The target is a bacterial YlbF family regulator.

Target sequence: MDTRVEAQKLAKEVFVKLLECGTEIDEYYRKYRELRLLEDKSPSFQTALINVEHAFFMVVQSMNILKEQLKLLEVAAKKQEIE

Starting minibinder sequence: MSIEQKIRLAFLEMAIGLLGMLIRTKENVEENGGGSPSAKEIAKILEKLQSRIIEIIKQVIDYLN

Here is the predicted structure of the unmutated complex.
């Protein structure tokens, strides 16, 4: 099996998974925002919710970084094919 | 190490860190939410995020073989 073909296959499979996860993450964030508004919150719970907000941002940023890394993998696979 | 292997390793390191953060964040919500329905549902959302990260980790690990 050609390693270039396998690398391209992996990049496509992971990229599709990331798009599916991105849609679900958006839905989860909207649900979290609704739930955040529904109750009186202690100061410690408010602090915990700030951490939840940060966790969502970190997940989204990591997914964007991974998408860029998959583009680099695709470019590298094409370069090996030409060279 | 190939460019492919470097990318996969970097992803695994990032995904493991996200998983640890999500676990601790979920525990923090549970400890400070007072048992409220909102806190329980937010903890479930965080568990779903954990599960998605675990699924992606498994796919990357399977490819490394």
């Amino acid at each position: 099996m050609d390693t270039r073909v396998e690398a391209q296959k992996l990049a496509k499979e992971v990229f599709v998974k990331l798009l599916e996860c991105g849609t679900e993450i958006d839905e989860y964030y909207r649900k979290y925002r609704e739930l955040r508004l529904l109750e009186d919150k202690s100061p410690s719970f408010q602090t915990a919710l700030i951490n939840v907000e940060h966790a969502f941002f970190m997940v989204v940023q990591s997914m964007n970084i991974l998408k860029e890394q998959l583009k680099l993998l695709e470019v590298a696979a094409k370069k090996q094919e030409i060279e | 190490m190939s460019i492919e292997q470097k990318i996969r390793l970097a992803f695994l390191e990032m995904a493991i860190g996200l998983l640890g953060m999500l676990i601790r964040t979920k525990e923090n919500v549970e400890e400070n939410g007072g048992g409220s329905p909102s806190a329980k549902e937010i903890a479930k959302i965080l568990e779903k995020l954990q599960s998605r990260i675990i699924e992606i980790i498994k796919q990357v690990i399977d490819y490394l073989n």

All structures and changes in binding described here were predicted by computation, and none was measured.

## Trial 1: I7V, L18G, I45A and Y63E

As a result of I7V, L18G, I45A and Y63E, predicted affinity fell far below that of the starting design. The binder's Ile7 had rested against target Gln69, Leu72 and Leu73, its Leu18 against Met58, Val59 and Ser62, its Ile45 against Tyr28, Lys31 and Tyr32, and its Tyr63 against Leu10. The variant could not be placed reliably on the target. Losing so much nonpolar surface was a plausible cause, though no single change could be blamed.

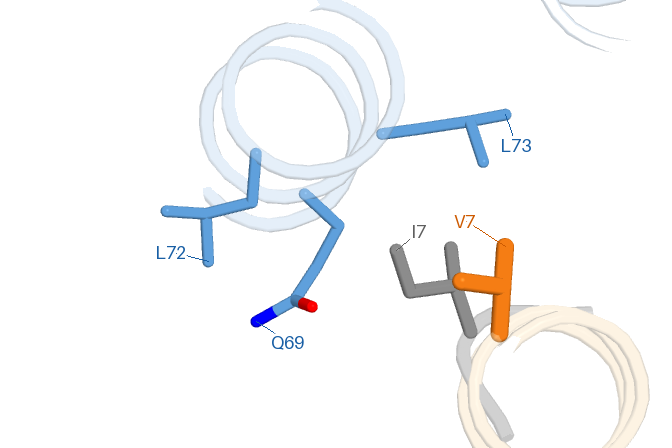
I7V overlaid on the earlier pose, with the old side chain in gray, the new one in orange and target Gln69, Leu72 and Leu73 in blue. In every panel, a dashed line is a polar contact in that particular model; the text follows the consensus of the predictions, so the two can differ.

## Trial 2: E41T

Per the model, E41T probably lowered affinity for the target, so the starting design stayed. Both glutamate and threonine touched target Leu35, but binder Ile45 lost its contact with target Tyr32. Threonine branches near the backbone and suits a helix less well, which may have disturbed this part of the binder's second helix.

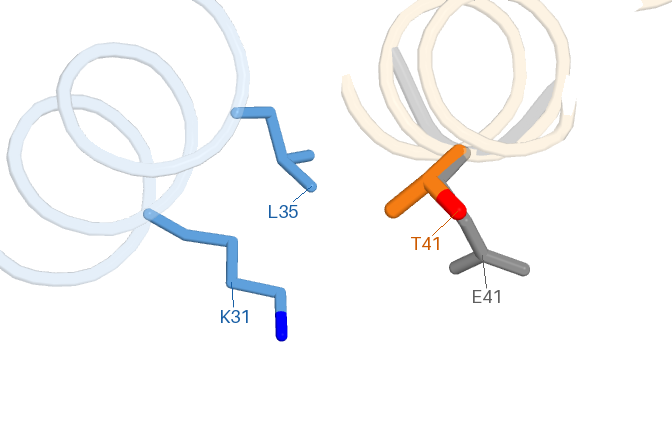
E41T beside target Lys31 and Leu35.

## Trial 3: N28W, V29I, N32W and K48W

Placed in the starting design, N28W, V29I, N32W and K48W seemed highly unfavorable to predicted binding and were dropped. The binder's Asn28 had touched target Ala48, its Val29 had grazed Phe45, Ala48 and Val52, its Asn32 had hydrogen-bonded to Ser44, and its Lys48 had lain against Tyr28. No dependable bound structure emerged, so crowding by the bulky tryptophans remained only a possible explanation.

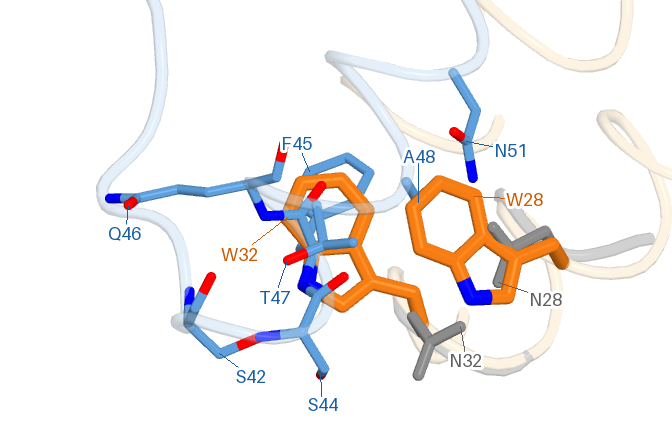
N32W and N28W overlaid on the earlier pose, near target Ser44, Phe45, Ala48 and Asn51.

## Trial 4: L18N

Carrying L18N, the design was predicted to be a weaker binder than the start, and leucine was retained. In the binder's first helix, Leu18 had fitted against target Met58, Val59 and Ser62. Asparagine offered only a hydrogen bond to that serine, which apparently did not repay the loss of hydrophobic packing.

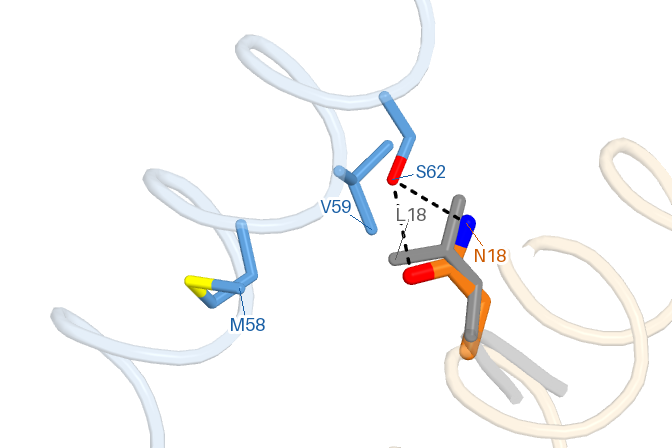
L18N with target Met58, Val59 and Ser62.

## Trial 5: M14E

For M14E, the computed verdict was stabilizing for binding, and this variant became the best design so far. Met14, in the binder's first helix, had touched only target Ser62. Glutamate hydrogen-bonded to that serine and also lay against target Ile65 and Leu66. It probably suited the site because its carboxylate could accept a bond from the hydroxyl while its carbon stem met nonpolar neighbors.

Other contacts shifted too. The binder's Arg8 reached target Leu73 and its Phe11 reached Val14 and Gln69, while its Leu18, Thr25 and Ile45 let go of target Met58, Asn51 and Tyr32, respectively.

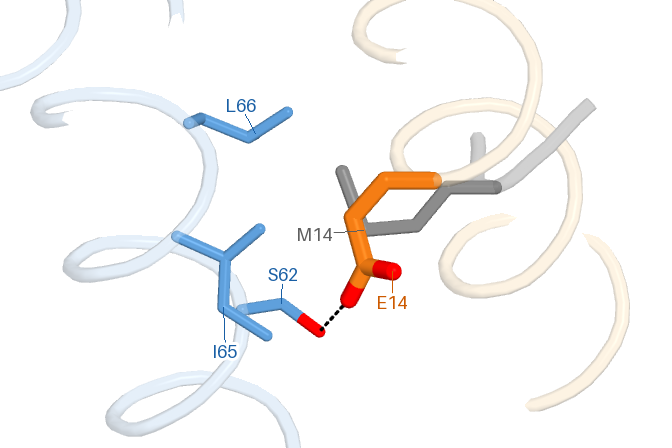
M14E with target Ser62, Ile65 and Leu66.

## Trial 6: I7V, F11Y, G33A and L64A

With I7V, F11Y, G33A and L64A, modelled affinity decreased sharply relative to the M14E design. The binder's shorter Val7 no longer reached target Leu72, and its Tyr11 kept Leu66 but lost Val14, Gln69 and Leu70. Binder Ala33 settled against target Phe45, while position 64 gave up a faint contact with target Glu6. A tyrosine hydroxyl may have been awkward in a largely nonpolar site, but its effect was not isolated.

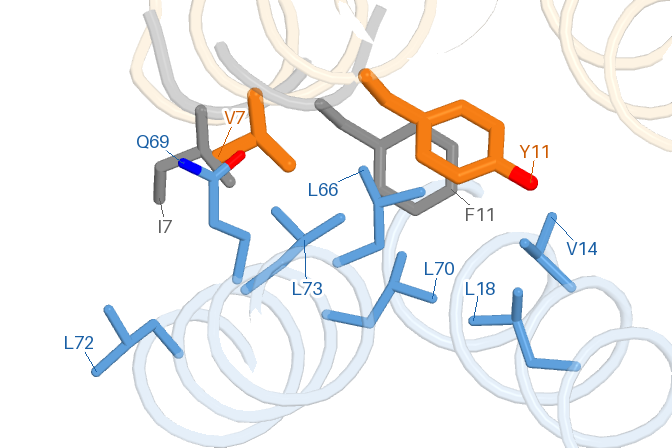
F11Y and I7V among target Val14, Leu66, Gln69, Leu70, Leu72 and Leu73.

## Trial 7: F11M

According to the model, F11M probably left affinity about the same, and it was not carried forward. Methionine met the same target residues as phenylalanine: Val14, Leu66, Gln69 and Leu70. This suggested that the site did not require an aromatic ring. Shifts elsewhere, including a new salt bridge from binder Glu55 to target Lys17, brought no clear benefit.

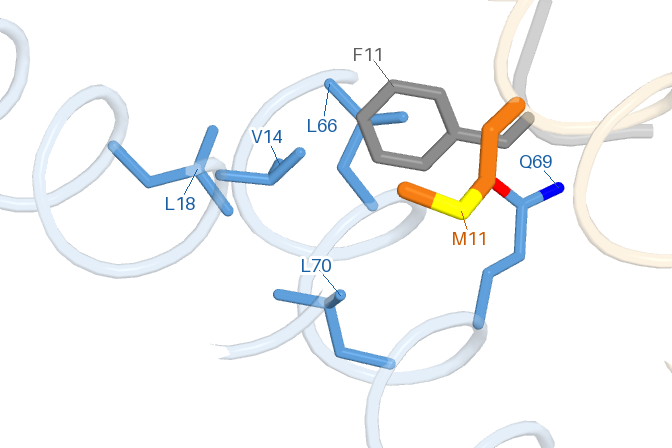
F11M with target Val14, Leu18, Leu66, Gln69 and Leu70.

## Trial 8: E4P, M21F, N28D and N32Y

Introduced into the best design so far, E4P, M21F, N28D and N32Y appeared unfavorable to computed binding. The aromatic residues reached further, binder Phe21 adding target Asn51 and His54 and binder Tyr32 adding target Phe45. However, the binder lost hydrogen bonds from position 4 to the backbone of target Ala77 and from position 28 to target Asn51, and its Pro4 and Asp28 only brushed the target. These losses, with thinner packing at binder Ile7, Arg8 and Phe11, may have outweighed the gains.

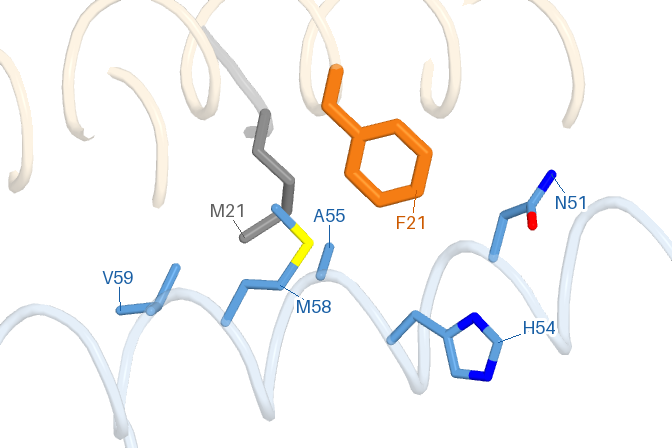
M21F near target Asn51, His54, Ala55 and Met58.

## Trial 9: I3E, F11L, E41V and I42K

Bearing I3E, F11L, E41V and I42K, the variant was expected to bind far more weakly than the M14E design, and its position on the target was uncertain. Binder Ile42 had nestled among target Tyr32, Leu35 and Val52, where burying a lysine's charge could be costly. Yet the changes also replaced the binder's well-packed Phe11, its Glu41 beside target Leu35 and its Ile3 at the edge of target Ala76, so the cause remained unresolved.

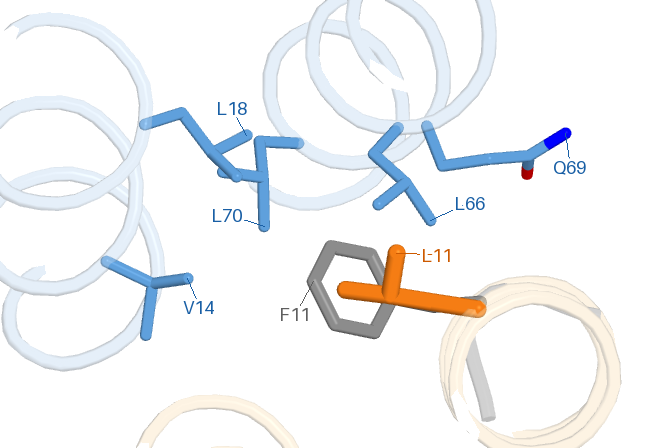
F11L overlaid on the earlier pose, among target Val14, Leu66, Gln69 and Leu70.

## Trial 10: Q59I

For Q59I, the predicted verdict was neutral for binding, and the M14E design stayed. Gln59, in the binder's second helix, had hydrogen-bonded to target Glu13 and touched target Val14 and Lys17. Isoleucine lay against the same residues without that bond. Meanwhile binder Tyr63 gained a hydrogen bond to target Glu13, and binder Glu55 a salt bridge to target Lys17, so gains and losses may have balanced.

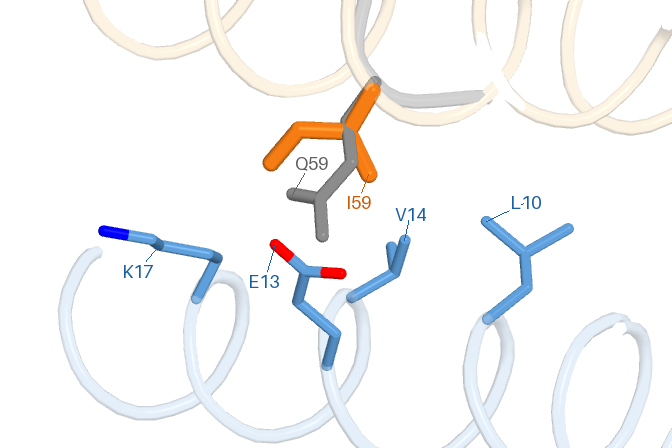
Q59I with target Leu10, Glu13, Val14 and Lys17.

## Trial 11: M21L

After M21L, predicted affinity held roughly steady, and the change was not adopted. Leucine, like methionine, sat against target Ala55 and Met58. The two side chains are similar in size and hydrophobicity, which probably made them interchangeable at this point on the binder's first helix.

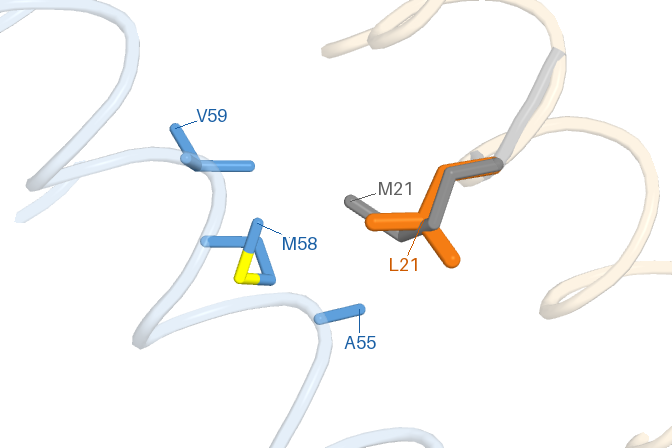
M21L beside target Ala55, Met58 and Val59.

## Trial 12: E4V, F11M, Q59I and D62K

Per the model, E4V, F11M, Q59I and D62K together probably boosted affinity greatly, and they joined M14E in the best design so far. Binder Val4 gave up the hydrogen bond to the backbone of target Ala77 but touched target Ala76 and Gln80 as well as Leu73 and Ala77. Binder Lys62 formed a salt bridge with target Glu13, whereas aspartate had found no lasting partner. The binder's Met11 preserved phenylalanine's contacts, and its Ile59 lay along target Glu13, Val14 and Lys17.

Since F11M and Q59I had each been neutral alone, the gain plausibly came from the broader packing of valine, the new charge pair or cooperation among the changes.

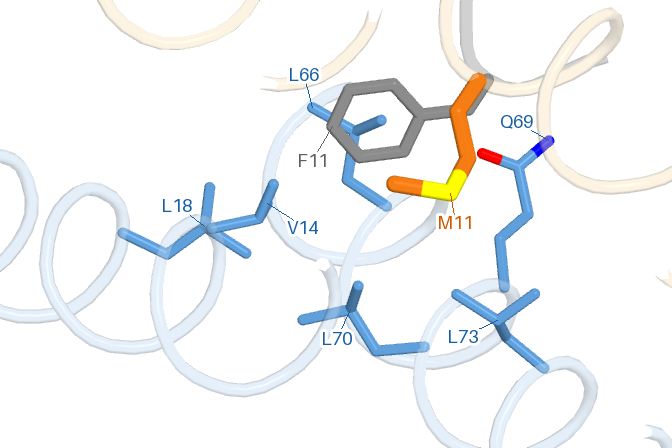
F11M surrounded by target Val14, Leu66, Gln69, Leu70 and Leu73.

## Trial 13: I59Q

It seemed that I59Q, placed in the new best design so far, was unfavorable to predicted binding, so isoleucine stayed. Glutamine kept contact with target Lys17 but not Glu13 or Val14, and did not recover its earlier hydrogen bond. This reversal indicated that binder Ile59 contributed here, despite making little difference in trial 10. Its value apparently depended on the accompanying changes, perhaps because binder Lys62 now engaged target Glu13.

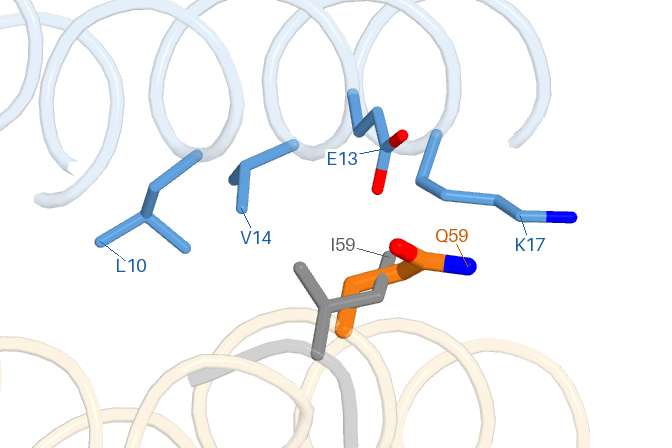
I59Q with target Leu10, Glu13, Val14 and Lys17.

## Trial 14: L64S

Carrying L64S, the binder was predicted to be little different from the best design so far, which was retained. Neither leucine nor serine made a persistent target contact from this position near the binder's C terminus, which probably explained the tolerance for a smaller, polar side chain.

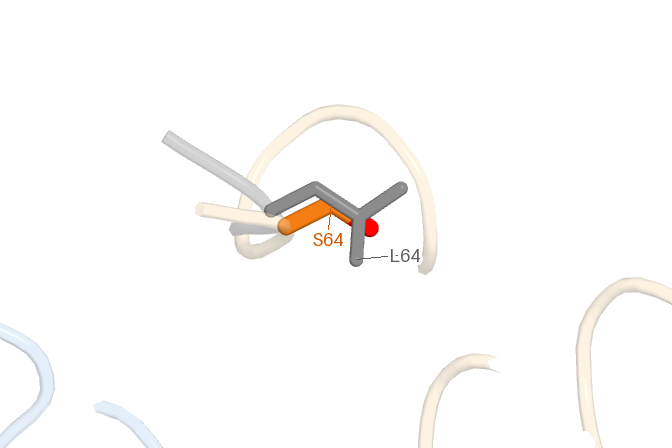
L64S, with no target residue close enough to be drawn.

## Trial 15: R8M

The modelled verdict on R8M was neutral for binding, and arginine stayed. Both residues leaned on target Leu10 from the binder's first helix. That contact probably relied on arginine's hydrocarbon stem, which methionine could mimic, more than on its charge. A restored hydrogen bond between binder Asn28 and target Asn51 made no evident difference.

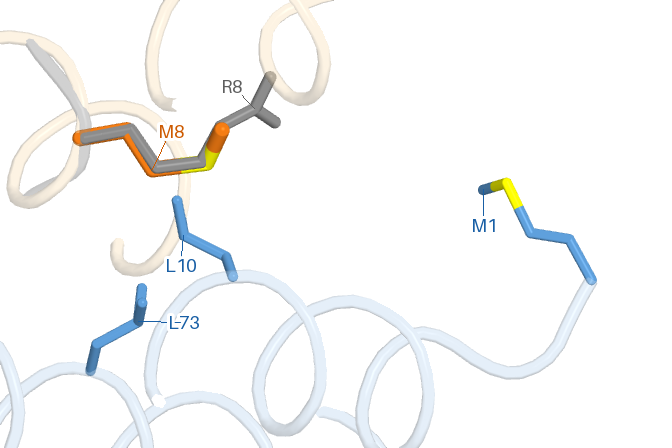
R8M near target Met1, Leu10 and Leu73.

## Trial 16: I59L

As a result of I59L, computed affinity decreased, and the change was set aside. Leucine touched target Glu13 and Val14 but missed Lys17. As with I59Q, binder Val4 also lost target Ala77, and binder Arg52 no longer nestled against target Glu20. Because leucine and isoleucine differ only in branching, shape appeared to matter here beyond hydrophobicity.

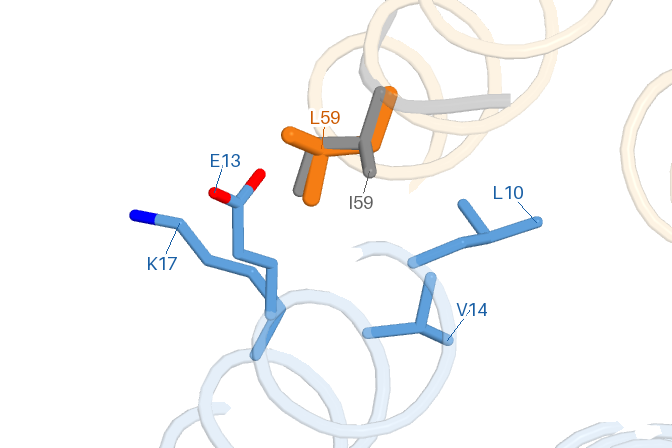
I59L with target Leu10, Glu13, Val14 and Lys17.

## Trial 17: L18T, L49K, R52P and Y63M

In the model, L18T, L49K, R52P and Y63M probably lowered affinity by a large margin. Binder Thr18 hydrogen-bonded to target Ser62 but lost target Val59, and binder Lys49 brought a charged side chain against nonpolar target Phe56 and Val59. R52P removed salt bridges to target Glu20 and Glu24 and put proline within a helix, while Y63M removed a hydrogen bond to target Glu13. Any of these could have contributed, and their shares could not be separated.

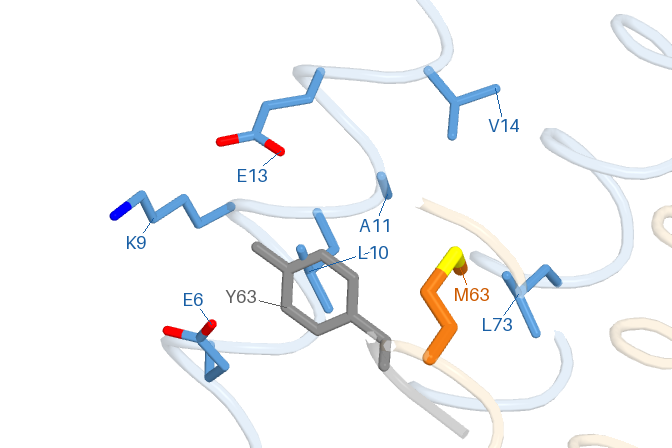
Y63M near target Glu6, Lys9, Leu10, Ala11 and Glu13.

## What the predictions favored

The best design overall came from trial 12. It carried E4V, F11M, M14E, Q59I and D62K, and was predicted to bind far better than the start, with a confidently modelled interface.

Final sequence: MSIVQKIRLAMLEEAIGLLGMLIRTKENVEENGGGSPSAKEIAKILEKLQSRIIEIIKIVIKYLN

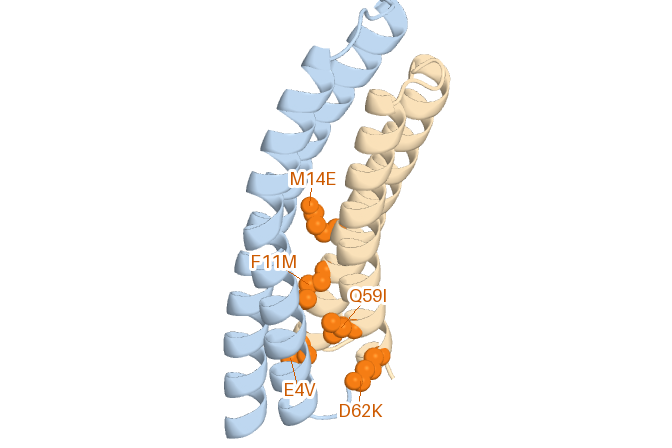
The whole final complex, with the target in pale blue, the binder in pale orange and the side chains that differ from the start as orange spheres.

Along the binder's first helix, the predictions favored nonpolar side chains at positions 4 and 7 against target Leu73, phenylalanine or methionine at 11 against target Leu66 and Leu70, leucine at 18 against target Val59, and methionine or leucine at 21. Glutamate suited position 14, where it combined packing with a hydrogen bond to target Ser62.

On the second helix, the favored design kept hydrophobic residues at 42, 45 and 49 against the target surface around Tyr28, Tyr32 and Leu35, and preferred isoleucine at 59 to leucine or glutamine. Its charges complemented the target's, with binder Arg52 facing Glu20 and Glu24, binder Glu55 facing Lys17, and binder Lys62 facing Glu13, to which binder Tyr63 also hydrogen-bonded. Binder positions 8 and 64 tolerated the changes tried.

The predictions disfavored trading packing for a hydrogen bond at binder position 18 and placing threonine at 41. Less certainly, because these changes came in groups, they argued against helical prolines, clustered tryptophans, lysines at nonpolar sites and the trimming of several hydrophobic side chains at once.